Mutating an antibody Fv against an archaeal proteasome assembly chaperone

The target was a proteasome assembly chaperone family protein from a Candidatus Bathyarchaeota archaeon.

Target sequence: MSLKFSEKTVTIEEKTLHGSICELENAVLAFFWVGEKPKLGGLSVTLPDRSSSQLLGDRGEMLSRMIGERIASGFDKIALVSTNLPMGFEGKPVLGLLNELLNDGKE

Starting Fv, numbered sequentially along its heavy (H:) and light (L:) chains: VH: QVQLVQSGAEVKKPGASVKVSCKAFGYNFTYFIIHWVRQAPGQGLEWVGWIMPRNAKTNYAQKFQGRVTMTRDTSISTAYMELSRLRSDDTAVYYCARFNYVTESFDIWGQGTMVTVSS VL: DIQMTQSPSSVSASVGDRVTIACRASESLGSYLNWYQQRPGKAPQLLIYAISNLQSGVPSRFSGSGSGTDFTLTINSLQPEDFATYYCQQTKSDPLTFGGGTKLEIK

The two are predicted to dock like this:
Amino acid sequence: MSLKFSEKTVTIEEKTLHGSICELENAVLAFFWVGEKPKLGGLSVTLPDRSSSQLLGDRGEMLSRMIGERIASGFDKIALVSTNLPMGFEGKPVLGLLNELLNDGKE
Amino acid sequence: QVQLVQSGAEVKKPGASVKVSCKAFGYNFTYFIIHWVRQAPGQGLEWVGWIMPRNAKTNYAQKFQGRVTMTRDTSISTAYMELSRLRSDDTAVYYCARFNYVTESFDIWGQGTMVTVSS
Amino acid sequence: DIQMTQSPSSVSASVGDRVTIACRASESLGSYLNWYQQRPGKAPQLLIYAISNLQSGVPSRFSGSGSGTDFTLTINSLQPEDFATYYCQQTKSDPLTFGGGTKLEIK
Repeated sequence: MSLKFSEKTVTIEEKTLHGSICELENAVLAFFWVGEKPKLGGLSVTLPDRSSSQLLGDRGEMLSRMIGERIASGFDKIALVSTNLPMGFEGKPVLGLLNELLNDGKE
Repeated sequence: QVQLVQSGAEVKKPGASVKVSCKAFGYNFTYFIIHWVRQAPGQGLEWVGWIMPRNAKTNYAQKFQGRVTMTRDTSISTAYMELSRLRSDDTAVYYCARFNYVTESFDIWGQGTMVTVSS
Repeated sequence: DIQMTQSPSSVSASVGDRVTIACRASESLGSYLNWYQQRPGKAPQLLIYAISNLQSGVPSRFSGSGSGTDFTLTINSLQPEDFATYYCQQTKSDPLTFGGGTKLEIK
């Protein structure tokens, strides 16, 4: 049994936003980054009871925690979420890409 | 393309049970919670409860506790709501709806199933 | 449980009018406030999510606003197809609850 990531991209003003998601038995892993190569950024873990911790990055960086809370409540699983985005990059495209990843997960 | 398709209208007598189905198309059924909402004729929307298709976890409105059972069959992407010990005031259209936790809203609704309870 | 109060319960208006529908919650909702349109004999349809975001395909004459406990749906330049019942909904906590509805009748 191997890890299977679903992946999608969207291009916004000549920047490529990447998203990838992998569901485990007890957790969901989600990574979002801008640029050609994958990078970790703000990293959060959220439990099914919505308690969360920022593991890497600034405490003021709320996007990875917001995504994590949504995934954890929706999947009833641990959510591990990383966002590596340029300063000033809007969160709305990241949420849109998450929505596409979830809808494209057709079985 | 993304849609929820429900089973057909039902006519039942008081004391019977009804089981309504809701089949999902065009998305991964196990990724989204299914909610059930009913609407009595001429009335507003009343939340019945939800089921998580991935693990069958449920939450029911207190009013329906003990009379409603929500189940699913992930092999055919179908959710079910069964309501027992029917009364005339259970006459309503029953809707299933997909909860989108990115938008925190019911973004896809089934067409509704009319359940009529009469002697 | 969070109670949702809509007003008015019905309104008659003419094509071209501006219509405003109010929704009040018994506690602060953050962004967890949605609006649905239900045409006669049809299922409800998502109109606005997270207070002010139009669902795809919804005409720009619809807008949502508000914060805390007080929210408003506005229809600018009312059209014949807007004859419907409108519901607000909170998704902050279970049980999810709807306003009592506002029936919009075109005179």

Every structure, and every gain or loss in binding, was computed rather than measured.

The first variant carried H:N28R in CDR-H1, where the asparagine had rested against the target's Gly105 and hydrogen-bonded to its backbone. The mutation was predicted to make the Fv a tighter binder, and the variant became the parent sequence. The arginine bonded to the backbone of target Asp104 instead, perhaps a better match for its longer reach.

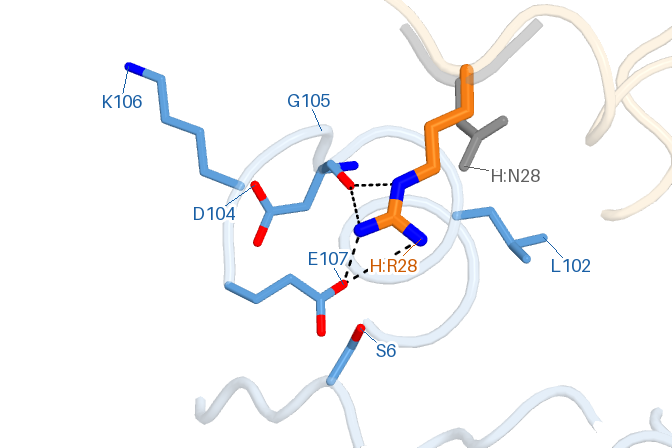
H:N28R near target Asp104 and Gly105, with the old side chain gray, the new one orange and target residues blue. Only one of the repeated predictions is pictured each time, with dashes for its possible hydrogen bonds; the text goes by what most predictions agree on, which may be fewer bonds.

H:V102Q altered a CDR-H3 valine that lay against Leu95, Leu98 and Asn99 of a target helix, its backbone hydrogen-bonded to target Arg70. Introduced into the parent sequence, it produced a large predicted loss in binding. The complex could not be modelled reliably; a longer, polar side chain probably suited the leucines poorly.

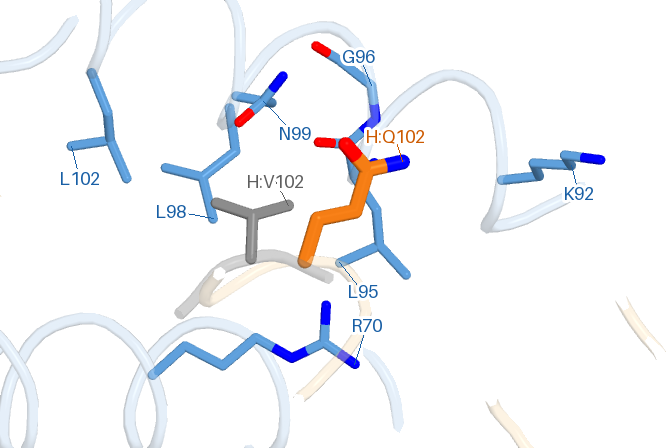
H:V102Q with target Arg70, Leu95, Leu98 and Asn99.

H:N100E and H:Y101N changed adjacent CDR-H3 residues. The asparagine had hydrogen-bonded to target Asn99, while the tyrosine touched target Arg70, Ile71, Gly74, Phe75 and Leu102. The pair was expected to impair binding severely. No dependable pose emerged. Removing a ring from this largely nonpolar patch was a plausible cause, although the added charge could also have mattered.

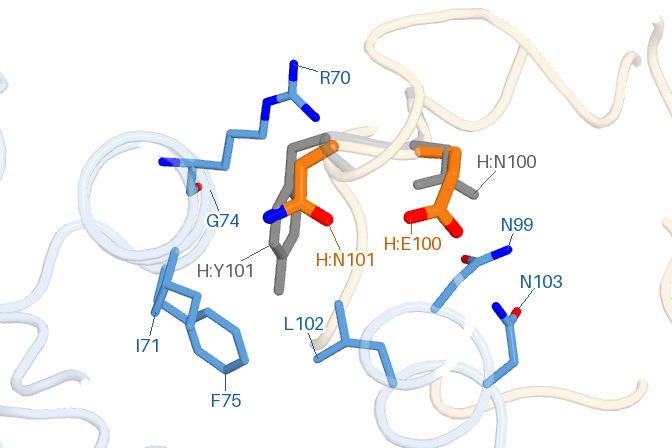
H:N100E and H:Y101N laid onto the parent's pose, near target Phe75, Asn99 and Leu102.

H:M52H replaced a CDR-H2 methionine lying against target Asp76, and H:V102M lengthened the side chain facing target Leu95 and Leu98. The computed verdict was a large loss. The Fv's placement was uncertain, and this variant alone could not separate the two effects.

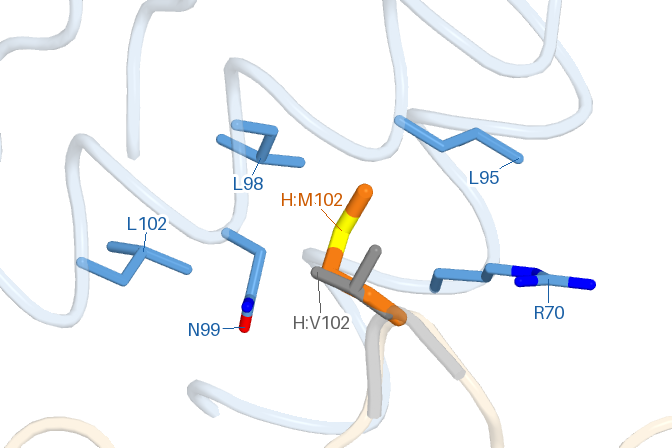
H:V102M with target Leu95, Leu98 and Asn99.

The reversion H:R28N removed the arginine bonded to target Asp104 and came with H:R54K in CDR-H2. H:Arg54 had formed a salt bridge with target Glu23, bonded to the backbone of Phe75, and leaned on Phe75 and the like-charged Lys77. With both mutations, binding was expected to fall far below that of the parent sequence. No reliable structure showed why.

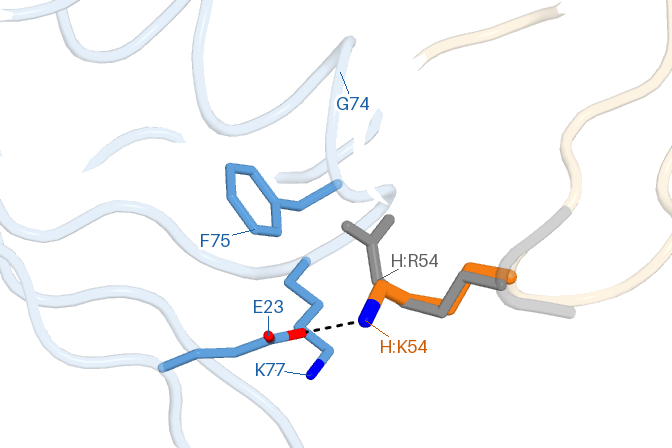
H:R54K with target Glu23, Phe75 and Lys77.

H:F32Y added a hydroxyl to a CDR-H1 ring touching target Leu102, while H:E104D shortened the CDR-H3 acid paired with target Arg70. Together they were predicted to make a much looser binder. No convincing pose was found. A hydroxyl beside leucine or an acid with less reach might have been responsible.

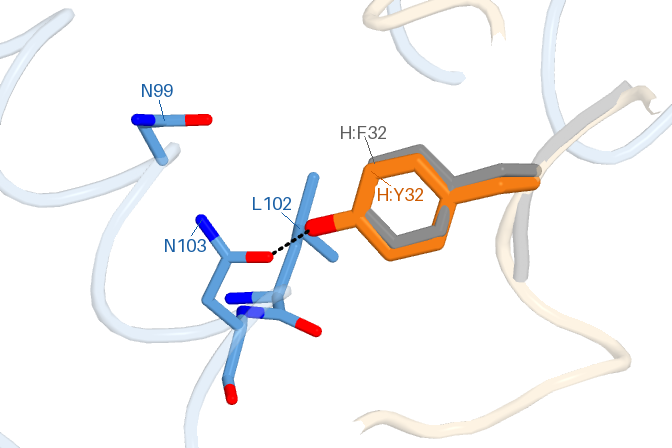
H:F32Y with target Asn99, Leu102 and Asn103.

H:G26Y enlarged a CDR-H1 glycine that had no consistent target contact, and H:R98T removed the CDR-H3 arginine hydrogen-bonded to target Asn103. In the parent sequence, they produced a large computed loss in binding. The new contacts were uncertain. Threonine may have fallen short of Asn103, or the loop may have needed glycine's flexibility.

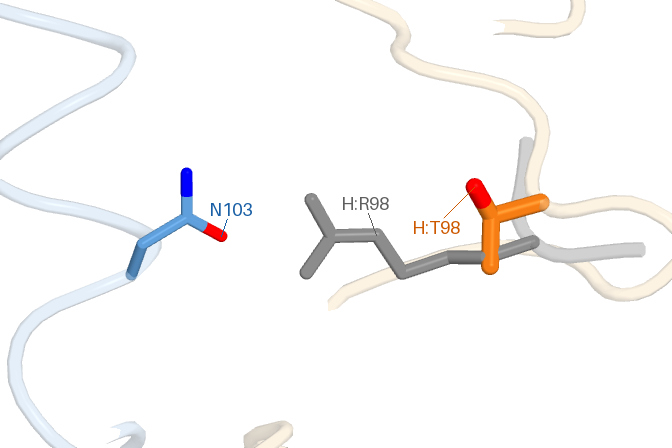
H:R98T with target Asn103.

H:R54K was then made alone, at the position contacting target Glu23, Phe75 and Lys77. It was predicted to impair binding, though less than when paired with H:R28N. Lysine kept the salt bridge and stayed near Lys77, but lost both the hydrogen bond and the packing with Phe75. Arginine's flat guanidinium group, with its several donors, apparently supplied more than charge.

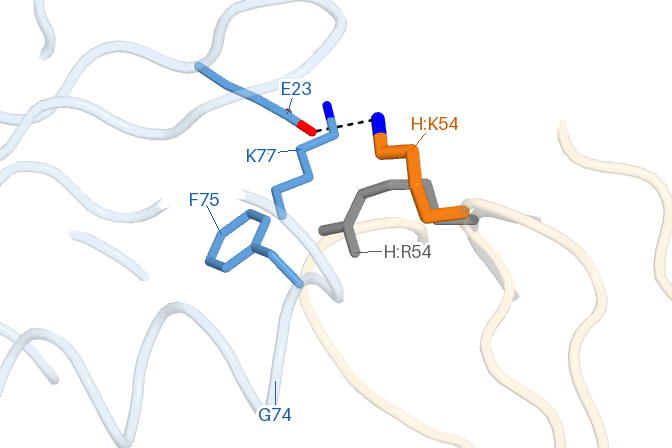
H:R54K beside target Glu23, Gly74, Phe75 and Lys77.

H:R28N, at the contact with target Asp104, was next paired with H:Y31N, which replaced a CDR-H1 ring lying on target Phe75 and Leu102. The predicted verdict was a loss. H:Asn28 bonded to the target backbone from Asn103 to Gly105, H:Asn31 touched Phe75 and bonded to the backbone of Leu102, and H:Phe32 gained contact with Asn103. These additions seemingly could not repay the removal of the ring and the arginine.

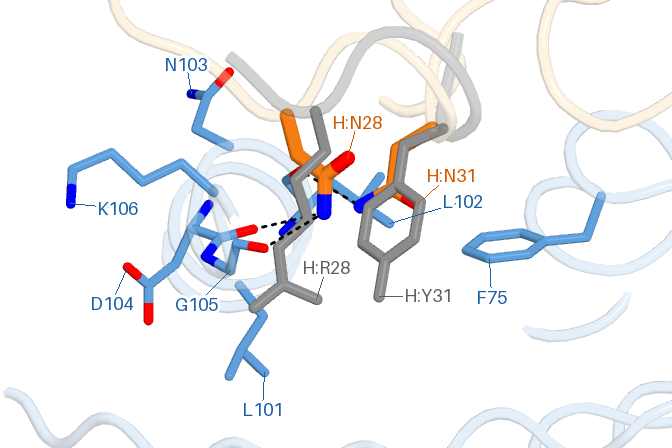
H:R28N and H:Y31N with target Phe75, Leu102, Asp104 and Gly105.

H:F32M exchanged the phenylalanine against target Leu102 for a flexible side chain. Binding was expected to decrease relative to the parent sequence. Methionine still touched Leu102, but the salt bridge between H:Glu104 and target Arg70 disappeared. The rigid ring may have seated the loops better, although the contacts did not settle the cause.

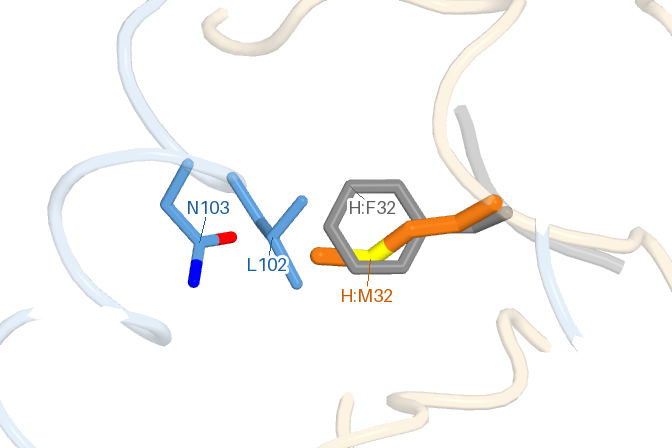
H:F32M with target Leu102 and Asn103.

H:Y31M removed the ring on target Phe75 and Leu102, and H:N55Y replaced a CDR-H2 asparagine hydrogen-bonded to target Asp76. The result was modelled as a far looser binder. It lacked a trustworthy pose, leaving lost aromatic packing and added bulk near Asp76 as possible explanations.

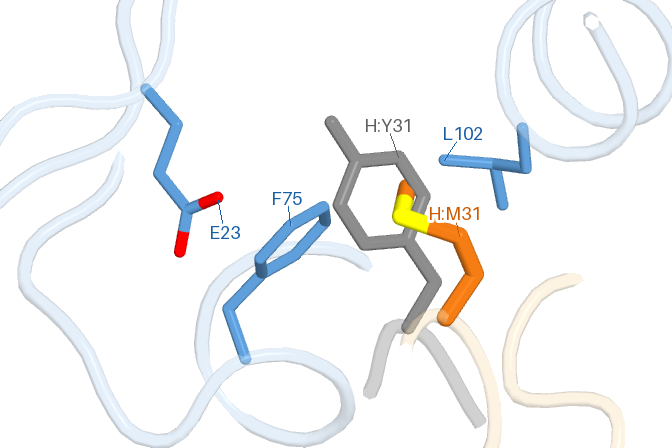
H:Y31M with target Glu23, Phe75 and Leu102.

H:M52Y and H:V102F put rings in place of the methionine on target Asp76 and the valine on target Leu95 and Leu98. Their introduction produced a steep drop in predicted binding. The Fv could not be placed with confidence, perhaps because one or both sites had too little room.

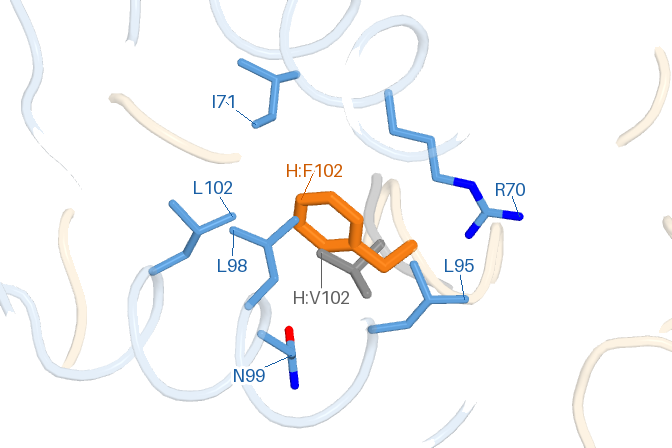
H:V102F with target Ile71, Leu95, Leu98 and Leu102.

H:R98Y replaced the arginine bonded to target Asn103, and L:Y32T changed a CDR-L1 tyrosine that only grazed target Arg50. The pair was predicted to impair binding greatly, and its geometry remained unresolved. Losing the Asn103 bond would fit both this result and the variant containing H:R98T, but neither isolated that position.

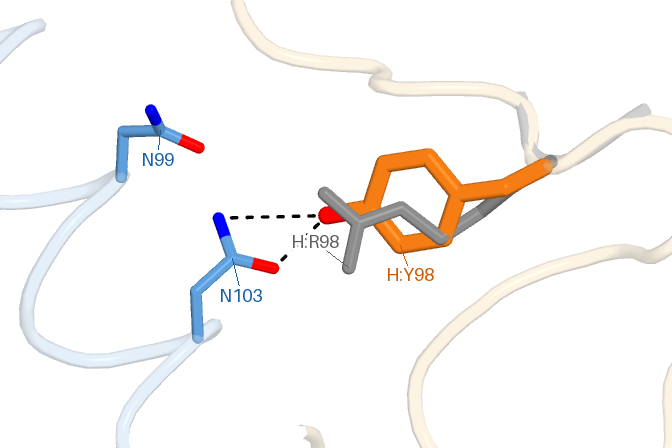
H:R98Y with target Asn99 and Asn103.

H:R54V put a short, nonpolar residue where arginine had engaged target Glu23 and Phe75. The computed verdict was a large loss, with no credible pose. Valine could not form the salt bridge that lysine had preserved, which probably explained the heavier penalty.

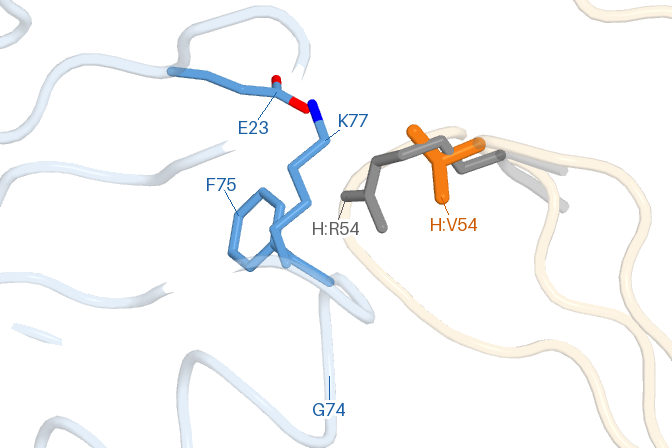
H:R54V with target Glu23, Phe75 and Lys77.

H:Y31P replaced the tyrosine on target Phe75 and Leu102, while H:V102T altered the valine on target Leu95 and Leu98. Binding was expected to decrease sharply from the parent sequence. No contacts could be assigned reliably. Proline may have distorted the loop besides removing a ring, and threonine, though shaped like valine, may have been too polar for the leucines.

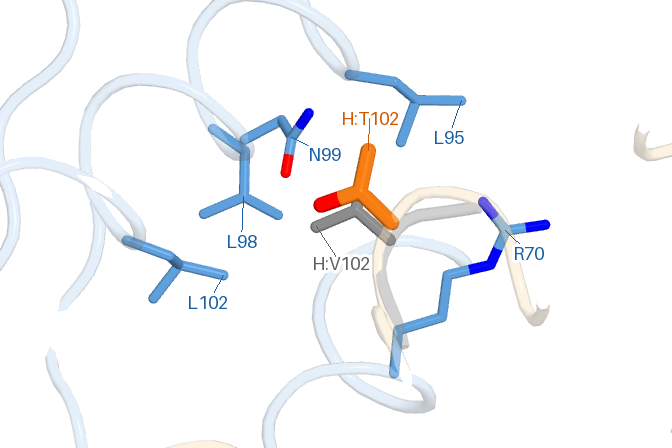
H:V102T laid onto the parent's pose, near target Leu95, Leu98 and Asn99.

H:V102M returned on its own, replacing the valine against target Leu95, Leu98 and Asn99. It was predicted to make a much looser binder, with no well-defined complex. It could therefore have accounted for the earlier loss alongside H:M52H. Since methionine is also nonpolar, this site appeared to select for size and shape.

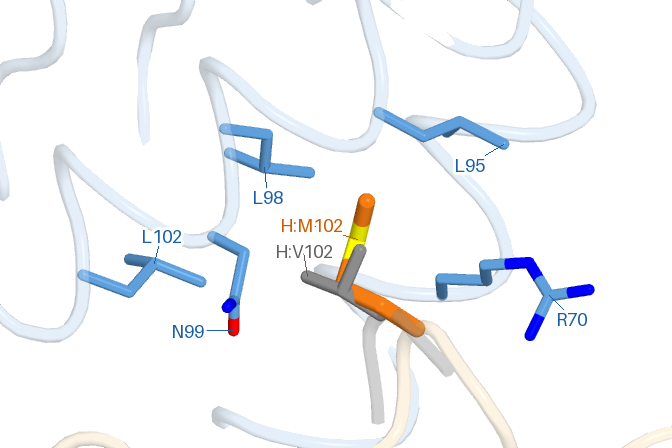
H:V102M beside target Arg70, Leu95, Leu98 and Leu102.

H:Y31I substituted a branched aliphatic residue for the ring on target Phe75 and Leu102. Placed in the parent sequence, it produced a large predicted loss in binding. No reliable pose was obtained, but the outcome suggested that hydrophobicity alone could not replace tyrosine's broad, flat side chain.

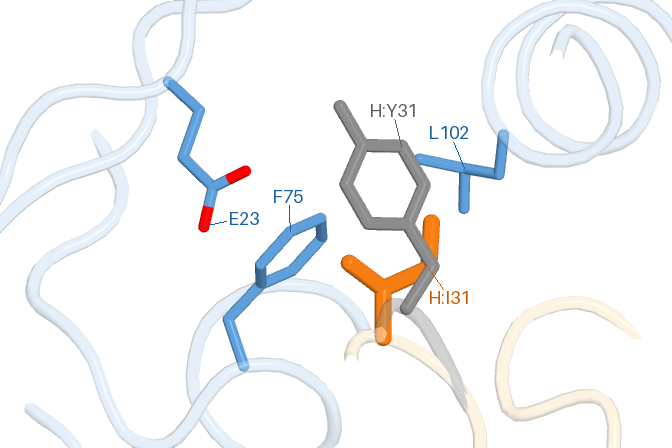
H:Y31I with target Glu23, Phe75 and Leu102.

H:I33H changed a CDR-H1 isoleucine that scarcely reached target Ser73 and Gly74, and H:Y101F removed the hydroxyl from the ring contacting target Arg70, Ile71, Gly74, Phe75 and Leu102. The pair was predicted to improve binding greatly, and both mutations were kept. Histidine settled against Gly74 and hydrogen-bonded to its backbone, while phenylalanine retained all the tyrosine's partners. H:Phe32 gained contact with target Asn103, and H:Glu104 lost its salt bridge to target Arg70. The gain may have come from the new bond near a helix end, from a less polar ring, or from both.

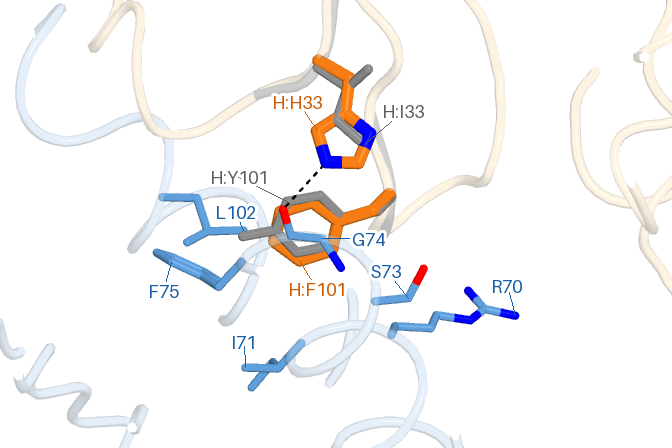
H:I33H and H:Y101F with target Arg70, Ile71, Gly74, Phe75 and Leu102.

This variant, carrying H:N28R, H:I33H and H:Y101F, was the best overall. It was predicted to bind far better than the starting Fv, through an interface modelled with moderate confidence.

Final Fv: VH: QVQLVQSGAEVKKPGASVKVSCKAFGYRFTYFHIHWVRQAPGQGLEWVGWIMPRNAKTNYAQKFQGRVTMTRDTSISTAYMELSRLRSDDTAVYYCARFNFVTESFDIWGQGTMVTVSS VL: DIQMTQSPSSVSASVGDRVTIACRASESLGSYLNWYQQRPGKAPQLLIYAISNLQSGVPSRFSGSGSGTDFTLTINSLQPEDFATYYCQQTKSDPLTFGGGTKLEIK

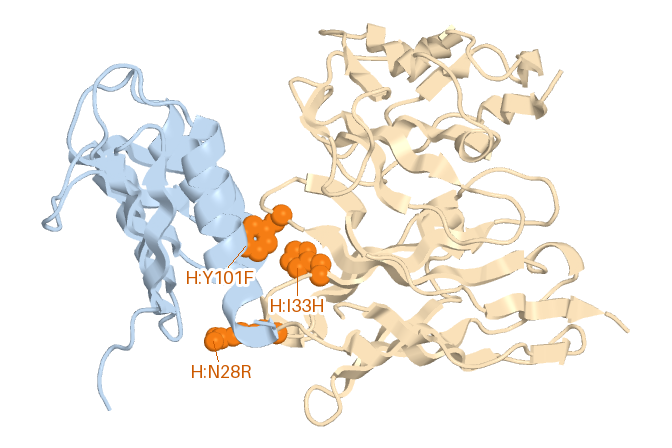
The final complex, with the target pale blue, the Fv pale orange and side chains that differ from the start as orange spheres.

The predictions favored aromatic residues over the target's Phe75 and Leu102 patch, supplied by H:Tyr31, H:Phe32 and H:Phe101, and a compact, nonpolar H:Val102 against Leu95 and Leu98. They also favored side chains able to bond to the target backbone: H:His33, tested only with H:Phe101, and H:Arg28, although its Asp104 contact did not persist in the final model. H:Arg54 offered both a charge for Glu23 and a surface for Phe75.

Around this core, H:Met52, H:Asn55 and H:Lys57 met target Asp76, while H:Arg98, H:Asn100 and L:Asn53 bonded to target Asn103, Asn99 and Lys92, respectively; their individual contributions were not isolated. The H:Glu104 salt bridge appeared dispensable in the final design. The changes to avoid, as far as the predictions showed, were enlarging H:Val102, trading the rings of H:Tyr31 or H:Phe32 for aliphatic side chains, and replacing H:Arg54, even with lysine.